# Side-chain edits in a nanobody modelled against a HicB-like antitoxin

A phenylalanine on one helix of the target, a HicB-like antitoxin domain-containing protein from Hyphomicrobiales, marked a site that extended across neighbouring strands and acidic patches. The binder was a 115-residue nanobody, numbered sequentially along its chain. All structures and effects on binding were computed predictions, and none was measured.

Target: MPFAHAVLHEENGAFGISFPDFPGCITGADSEEEAIRKADEVLTFHVGGMLEDGEVLPVRRSLRELLADPETREALSDGVLFLARYELPRKSIRINISMDETLIEAIDRAAEHANQSRSGFLADAARQRIRDLLKAE

Starting binder: QVQLQESGGGLVQAGGSLRLSCAASGSIYTRNAYTWYRQAPGKQREWVATMAYYGYIDYASSVEGRFTLSRDNAKNTVYLQMNSLKPEDTAVYYCNLYQGNRFYWGQGTQVTVSS

Here is the predicted structure of the unmutated complex.
């Protein structure tokens, strides 16, 4: 698993993690231990988002390179450096599913209207449903 | 320079709702993240919720299910919808913006929940 440098920081009792090589990747926590435990999850999510958008992953700087950067040295004056790991998205695999014939016909018509393949339409629908469940109260 | 302005605080009865706003102005980067913190008198600041760039959202266990983050990128504004408020939610709520390896803080907005 690839890894990246993370900075654990505290401000007036609140904790957070930032990733100098991954702009916009951050999370907070109520404790140091919780922050460190969440680091891999938040980084994996961010990397997944970058790859979905077709972005190239940043060059992960060495410790020496990070310490040569004045902004990173400033962040480390108030924080603690550690390593977090992330998972790359898995390759597409073929799966077999069974569905009602009438539903399949409706899916194919909708996919054609949206200029998508059957599998592309289903993947998008599944992603949307997963996002909806994660936002549900 | 970056400035943050929180608004929407006030006095509300327990069980009520408030919507906080955090408007960011200045040089706002595309890749950024917003976090809400709160601090009650005599207590340490505590983390409430974070929204990171790719839509990663996480909540403190004490507010999960009651508070909801959202954002309007066109206005550089993040919102905290606070429902089912309890007296223990009474605090000054601070907005924090992370961008460019720097943290920017607002001045805070007071939320008071009466029993």

Each variant was built on and compared with the template, the best design at that point. All edits were in the binder's CDR loops.

## 1. p.Arg31Asn and p.Asp58Glu

Arg31 in CDR1 lay against target Pro23 and formed a salt bridge with target Glu55, while Asp58 in CDR2 paired with target Lys38. Relative to the template, p.Arg31Asn with p.Asp58Glu weakened the predicted interaction. Glu58 kept its salt bridge, but neutral Asn31 could not. The binder also shifted, breaking backbone hydrogen bonds from its framework Arg45 to target Asn12 and Ala14. Either loss may have contributed.

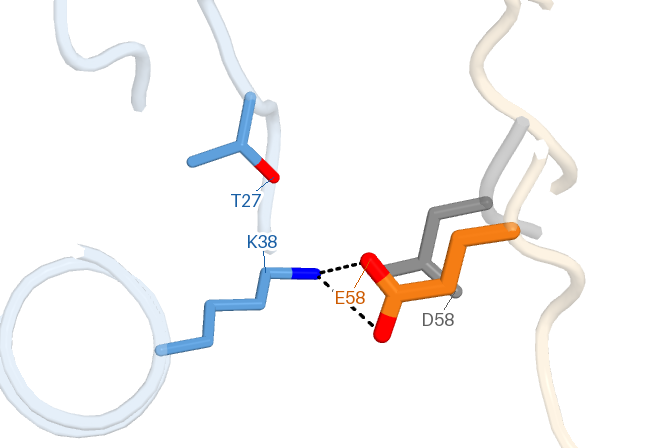
The p.Asp58Glu edit near target Thr27 and Lys38, with the old side chain gray, the new one orange and target residues blue. The close-ups each come from a single predicted structure, whose polar contacts are dashed; the discussion ignores those that don't recur across predictions.

## 2. p.Tyr53Asp and p.Tyr56Ser

In CDR2, Tyr53 made a backbone hydrogen bond with target Gly24, and Tyr56 covered target Val42 and Phe45. When p.Tyr53Asp and p.Tyr56Ser were introduced, the computed verdict was impaired binding. Asp53 lost the hydrogen bond, and Ser56 reached only Phe45. Two small polar groups probably buried less surface than the rings had.

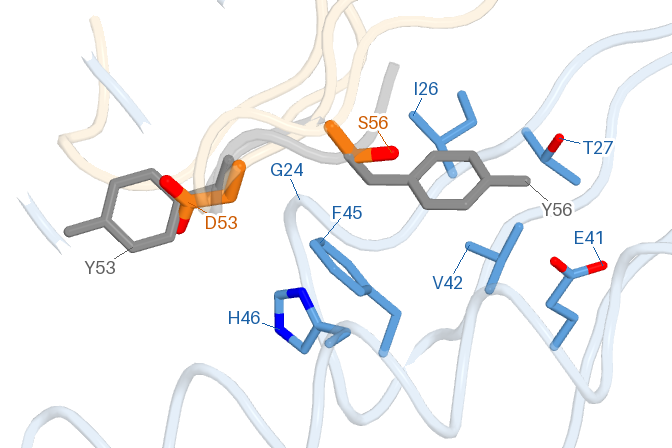
The p.Tyr53Asp and p.Tyr56Ser edits near target Gly24, Val42 and Phe45.

## 3. p.Tyr54Leu and p.Asn101Lys

Tyr54 in CDR2 rested on target His46, Gly49 and Met50 and hydrogen-bonded to target Glu55; Asn101 in CDR3 only grazed the target. With p.Tyr54Leu and p.Asn101Lys, predicted affinity fell sharply. Leu54 retained the packing but had no group to bond with Glu55. Lys101 paired with target Asp69 yet approached target Arg61, so charge repulsion may have added to the cost.

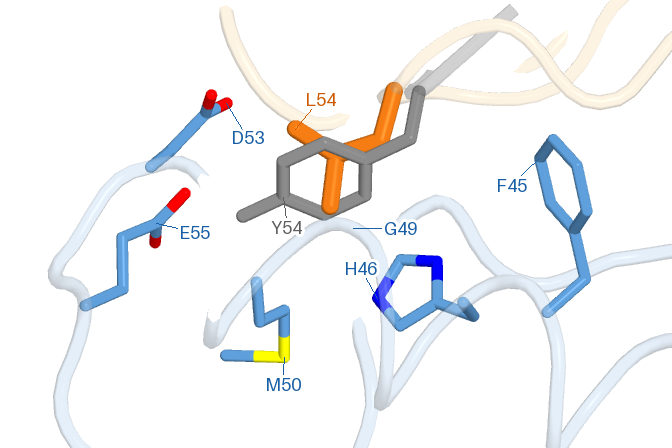
The p.Tyr54Leu edit near target His46, Gly49, Met50 and Glu55.

## 4. p.Gly55Val

Gly55 in CDR2 brushed target Phe45. Compared with the template, p.Gly55Val made the modelled interaction weaker. Val55 found no stable partner, and the binder moved, again losing the backbone bonds of its Arg45. Glycine may have allowed a loop geometry that branched valine resisted.

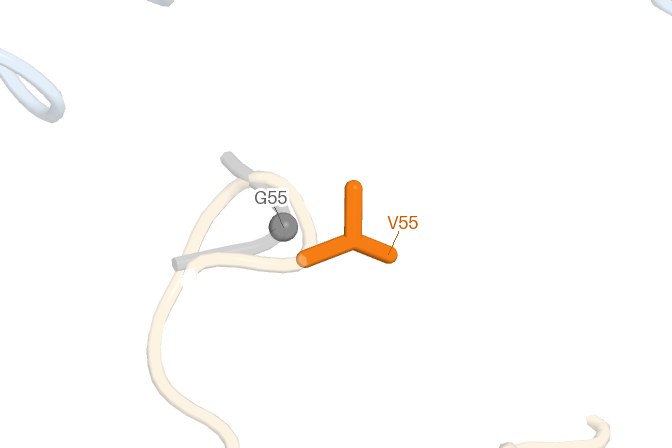
The p.Gly55Val edit, with no target residue near enough to draw.

## 5. p.Tyr98His and p.Phe103Tyr

In CDR3, Tyr98 touched target Ser18, Gly24 and Ile26, and Phe103 touched target His9 and Ile26. Once p.Tyr98His and p.Phe103Tyr were introduced, predicted binding improved, and this variant became the template. His98 kept Ser18 and Ile26, while Tyr103 kept only His9. No contact was gained, so the contacts did not explain the improvement.

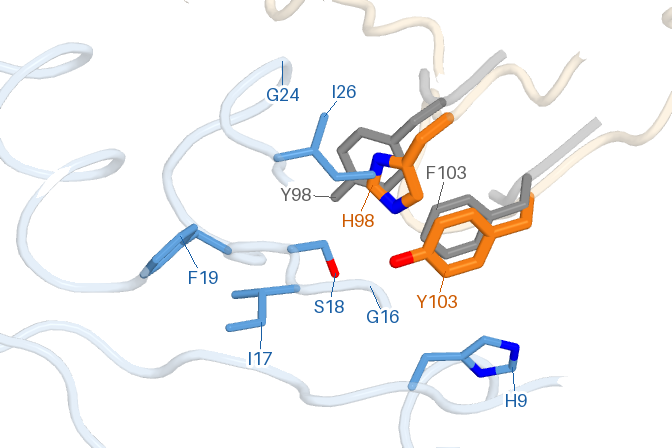
The p.Tyr98His and p.Phe103Tyr edits near target His9, Ser18 and Ile26.

## 6. p.Tyr54Arg and p.Gly100Ala

Tyr54 linked the target helix to target Glu55, and Gly100 in CDR3 skimmed target Glu71. For p.Tyr54Arg with p.Gly100Ala, the expected affinity was lower. Arg54 preserved the packing and formed salt bridges with target Asp53 and Glu55, while Ala100 added nothing. The contacts looked favorable and left the decline unexplained.

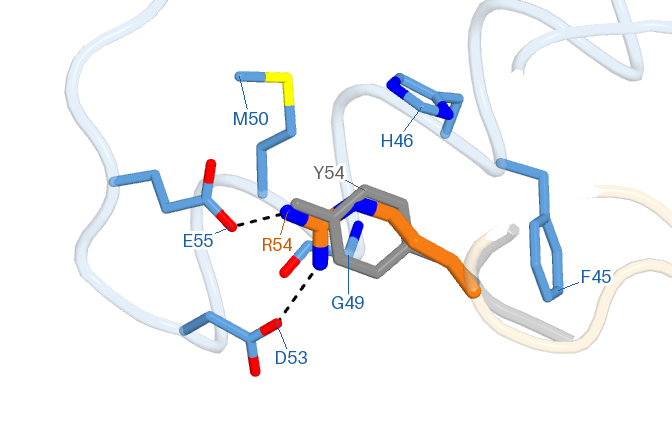
The p.Tyr54Arg edit near target His46, Asp53 and Glu55.

## 7. p.Arg31Lys and p.Arg102Trp

Arg31 paired with target Glu55, and Arg102 in CDR3 with target Glu74. Against the template, p.Arg31Lys with p.Arg102Trp left the predicted interaction about as strong, and neither was retained. Lys31 reproduced the arginine's contacts, while Trp102 lay against Glu74. Packing may have substituted for that salt bridge.

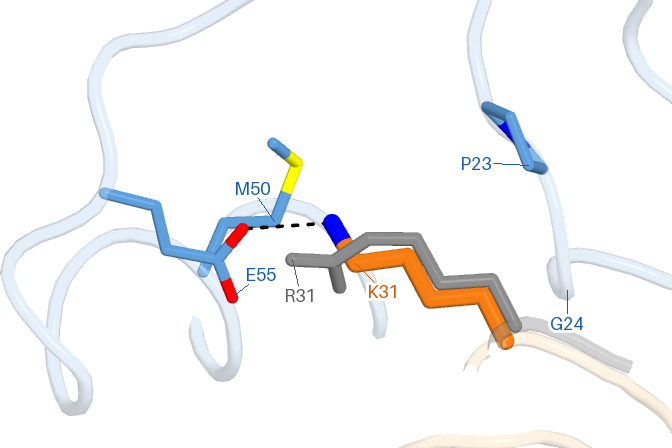
The p.Arg31Lys edit near target Pro23 and Glu55.

## 8. p.Tyr56Phe and p.Ile57Arg

Tyr56 covered target Val42 and Phe45, whereas its neighbour Ile57 had no lasting target contact. When p.Tyr56Phe and p.Ile57Arg were introduced, the computed verdict was essentially no change, and the template stood. Phe56 held both hydrophobic partners and Arg57 engaged nothing, suggesting that the ring mattered more here than the hydroxyl.

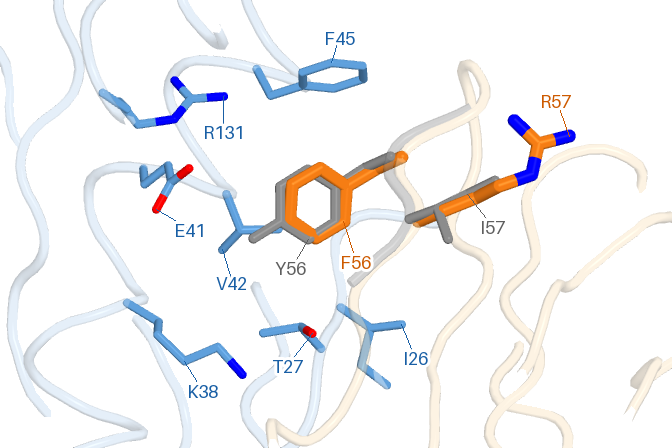
The p.Tyr56Phe and p.Ile57Arg edits near target Val42 and Phe45.

## 9. p.Tyr54Lys and p.Arg102Tyr

Tyr54 hydrogen-bonded to target Glu55, and Arg102 paired with target Glu74. With p.Tyr54Lys and p.Arg102Tyr, predicted affinity was about level, so the template was kept. Lys54 lay along the helix and paired with target Asp53 and Glu55; Tyr102 hydrogen-bonded to Glu74. Since lysine and arginine made similar contacts at position 54, the decline in variant 6 may have involved Ala100.

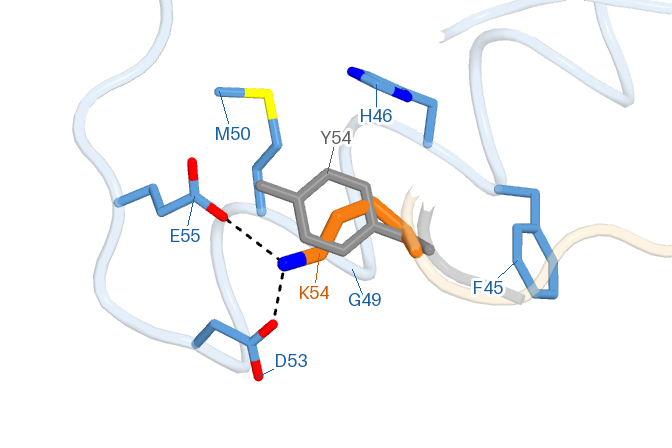
The p.Tyr54Lys edit near target Met50, Asp53 and Glu55.

## 10. p.Tyr56Asp and p.Tyr59His

Tyr56 sat on target Val42 and Phe45, while Tyr59, also in CDR2, made no consistent contact. Relative to the template, p.Tyr56Asp with p.Tyr59His weakened the modelled interaction. Asp56 gained a salt bridge to target Arg131 but lost Val42, and His59 remained unengaged. A charge pair apparently compensated poorly for hydrophobic cover.

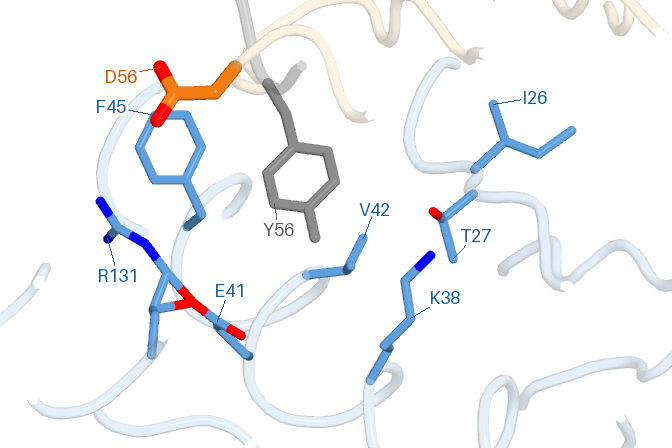
The p.Tyr56Asp edit near target Val42, Phe45 and Arg131.

## 11. p.Gly100Ala and p.Tyr103His

Gly100 lay at the fringe of target Glu71, and Tyr103 leaned on target His9. Introducing p.Gly100Ala and p.Tyr103His impaired predicted binding. Both new residues kept the same partners, leaving no clear cause. Ala100 had now appeared in two weaker variants, though never alone.

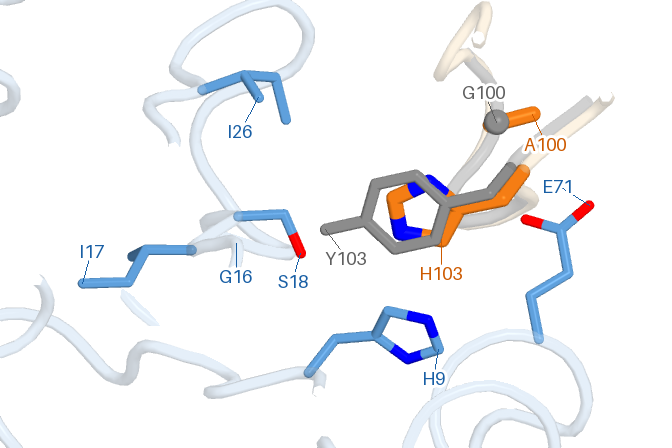
The p.Gly100Ala and p.Tyr103His edits near target Glu71 and His9.

## 12. p.Tyr56Glu and p.Tyr103Leu

Tyr56 covered target Val42 and Phe45, and Tyr103 met target His9. For p.Tyr56Glu with p.Tyr103Leu, computed affinity was much lower. Leu103 still reached His9, but Glu56 made no persistent contact, and binder Thr50 lost target Thr27. Uncovering the hydrophobic patch was a plausible cause.

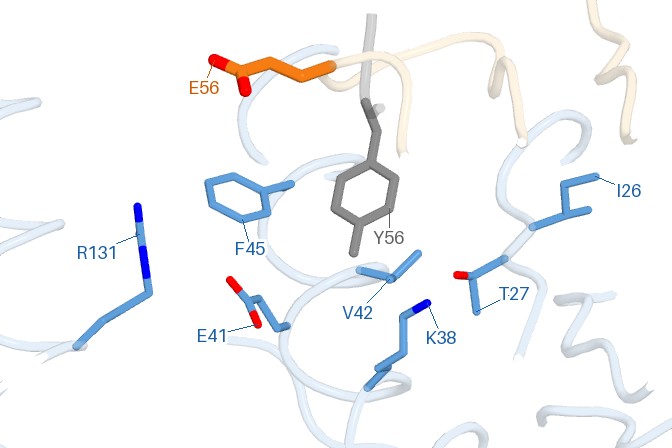
The p.Tyr56Glu edit near target Thr27, Val42 and Phe45.

## 13. p.Arg31Lys and p.Tyr53Thr

Arg31 contacted target Pro23 and Glu55, and Tyr53 bonded through its backbone to target Gly24. Compared with the template, p.Arg31Lys with p.Tyr53Thr strengthened the predicted interaction, and both were carried forward. Lys31 kept the salt bridge. Thr53 added a second hydrogen bond to the Gly24 backbone and touched target His46, while binder Tyr56 gained a hydrogen bond to target Thr27. The compact hydroxyl side chain may have seated CDR2 better, although the edits were not separated.

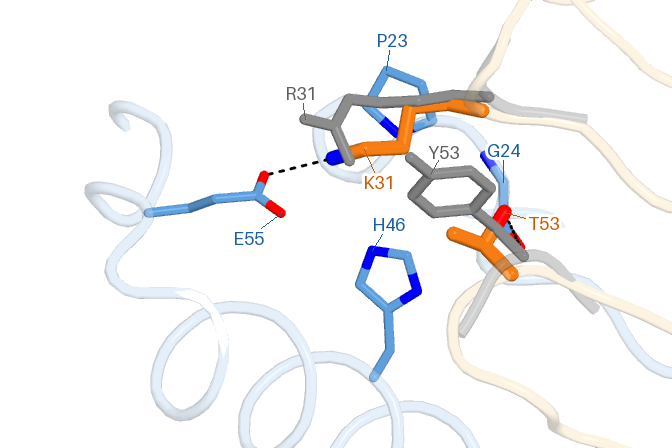
The p.Arg31Lys and p.Tyr53Thr edits near target Pro23, Gly24, His46 and Glu55.

## 14. p.Gly100Arg

Gly100 made only glancing contact with target Glu71. When p.Gly100Arg was introduced, the predicted verdict was no appreciable change, and the edit was not kept. Arg100 formed a salt bridge with Glu71, perhaps too exposed to water to contribute much. The position evidently had room for a large side chain.

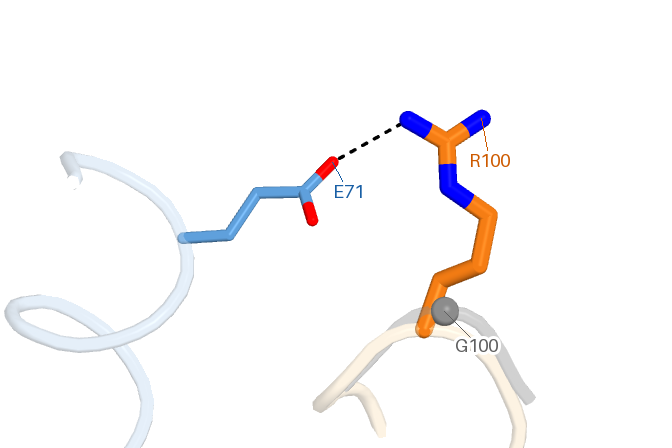
The p.Gly100Arg edit beside target Glu71.

## 15. p.Tyr56Leu and p.Arg102Lys

Tyr56 now engaged target Thr27, Val42 and Phe45, and Arg102 still paired with target Glu74. With p.Tyr56Leu and p.Arg102Lys, expected affinity dropped. Leu56 retained only Phe45, and Lys102 lost its hold on the target. Conserving hydrophobicity or charge seemed insufficient without the original shape and reach.

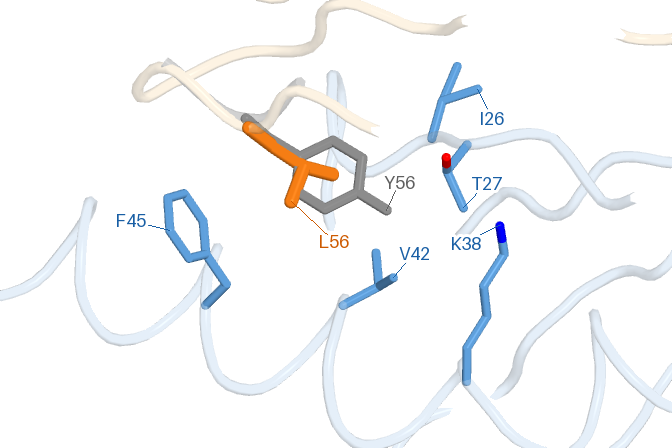
The p.Tyr56Leu edit near target Thr27, Val42 and Phe45.

## 16. p.Tyr54Trp and p.Tyr56Lys

Tyr54 spanned target His46 to Glu55, and Tyr56 touched target Thr27, Val42 and Phe45. Relative to the template, p.Tyr54Trp with p.Tyr56Lys made the modelled interaction far weaker. Trp54 formed several hydrogen bonds, but Lys56 kept only Phe45, and binder Thr53 lost both bonds to target Gly24. Added bulk, the missing ring or both may have displaced CDR2.

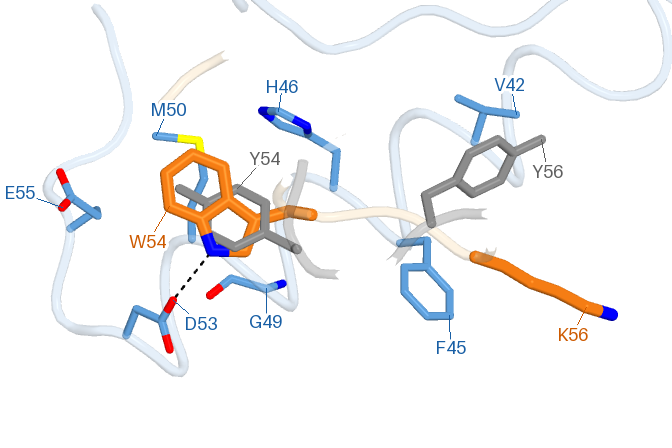
The p.Tyr54Trp and p.Tyr56Lys edits near target Val42, Phe45, His46 and Asp53.

## 17. p.Ala52Gln

Ala52 in CDR2 lightly touched target Gly24 and Ile26. Introducing p.Ala52Gln severely impaired predicted binding. Gln52 hydrogen-bonded to target His46, but binder Lys31, Tyr37 and Arg45 lost packing against target Pro23, Ala14 and Asn12, respectively. These scattered losses suggested that glutamine was too large for the space.

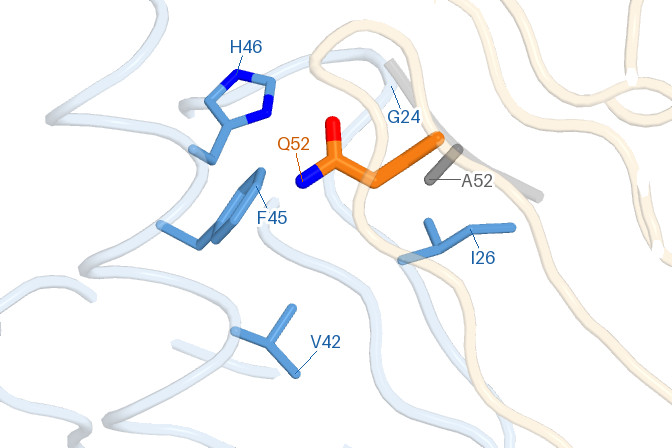
The p.Ala52Gln edit near target Gly24, Ile26 and His46.

## 18. p.Ala33Gly

Ala33 in CDR1 rested on target Ile26. With p.Ala33Gly, computed affinity rose, and the variant became the template. Gly33 scarcely reached Ile26, but binder Ala52 now packed against it. Removing a methyl group may have let CDR2 settle closer.

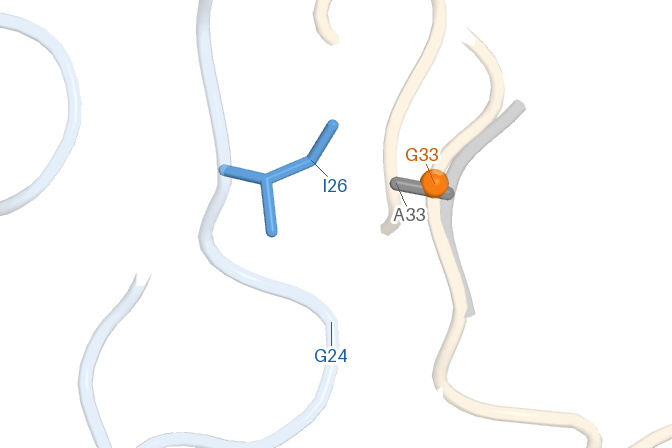
The p.Ala33Gly edit near target Gly24 and Ile26.

## Final design

Variant 18 was the best overall, combining p.Arg31Lys, p.Ala33Gly, p.Tyr53Thr, p.Tyr98His and p.Phe103Tyr. Its predicted binding was far better than that of the starting binder, and its interface was modelled with confidence.

Final binder: QVQLQESGGGLVQAGGSLRLSCAASGSIYTKNGYTWYRQAPGKQREWVATMATYGYIDYASSVEGRFTLSRDNAKNTVYLQMNSLKPEDTAVYYCNLHQGNRYYWGQGTQVTVSS

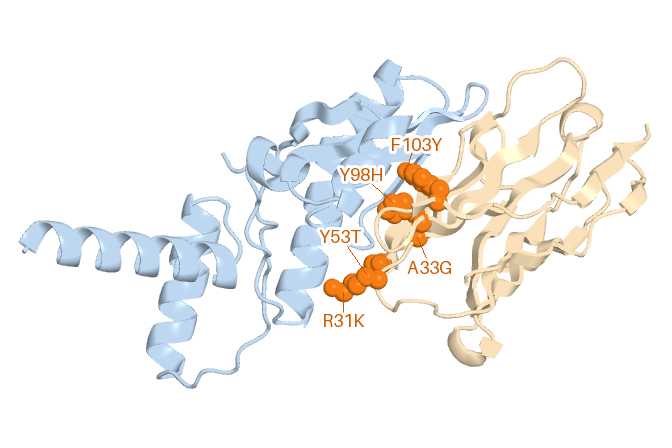
The final complex, with the target pale blue, the binder pale orange and side chains differing from the start as orange spheres.

## What the target favored

The predictions favored an interface centred on CDR2, with an aromatic ring at binder position 56 over target Val42 and Phase-facing packing on Phe45. Every variant without that ring fared worse, although each carried a second edit. Position 54 appeared to need helix packing plus a polar group for target Glu55, supplied by tyrosine or lysine. Near target Gly24 and Ile26, the models preferred small binder residues: Gly33, Ala52 and Thr53.

The best design also kept a positive charge at position 31 for target Glu55, Asp58 for target Lys38, and the His98 and Tyr103 pair against the target strands. Its framework residues Tyr37, Arg45 and Trp47 held the stretches around target Ala14 and Gly28. Position 102 accepted arginine, tyrosine or tryptophan, each of which reached target Glu74.

The predictions argued against glutamine at 52, valine at 55, non-aromatic residues at 56 and, less certainly, alanine at 100. None of the variants that added a salt bridge improved predicted binding, so close fit appeared to matter more than extra charge.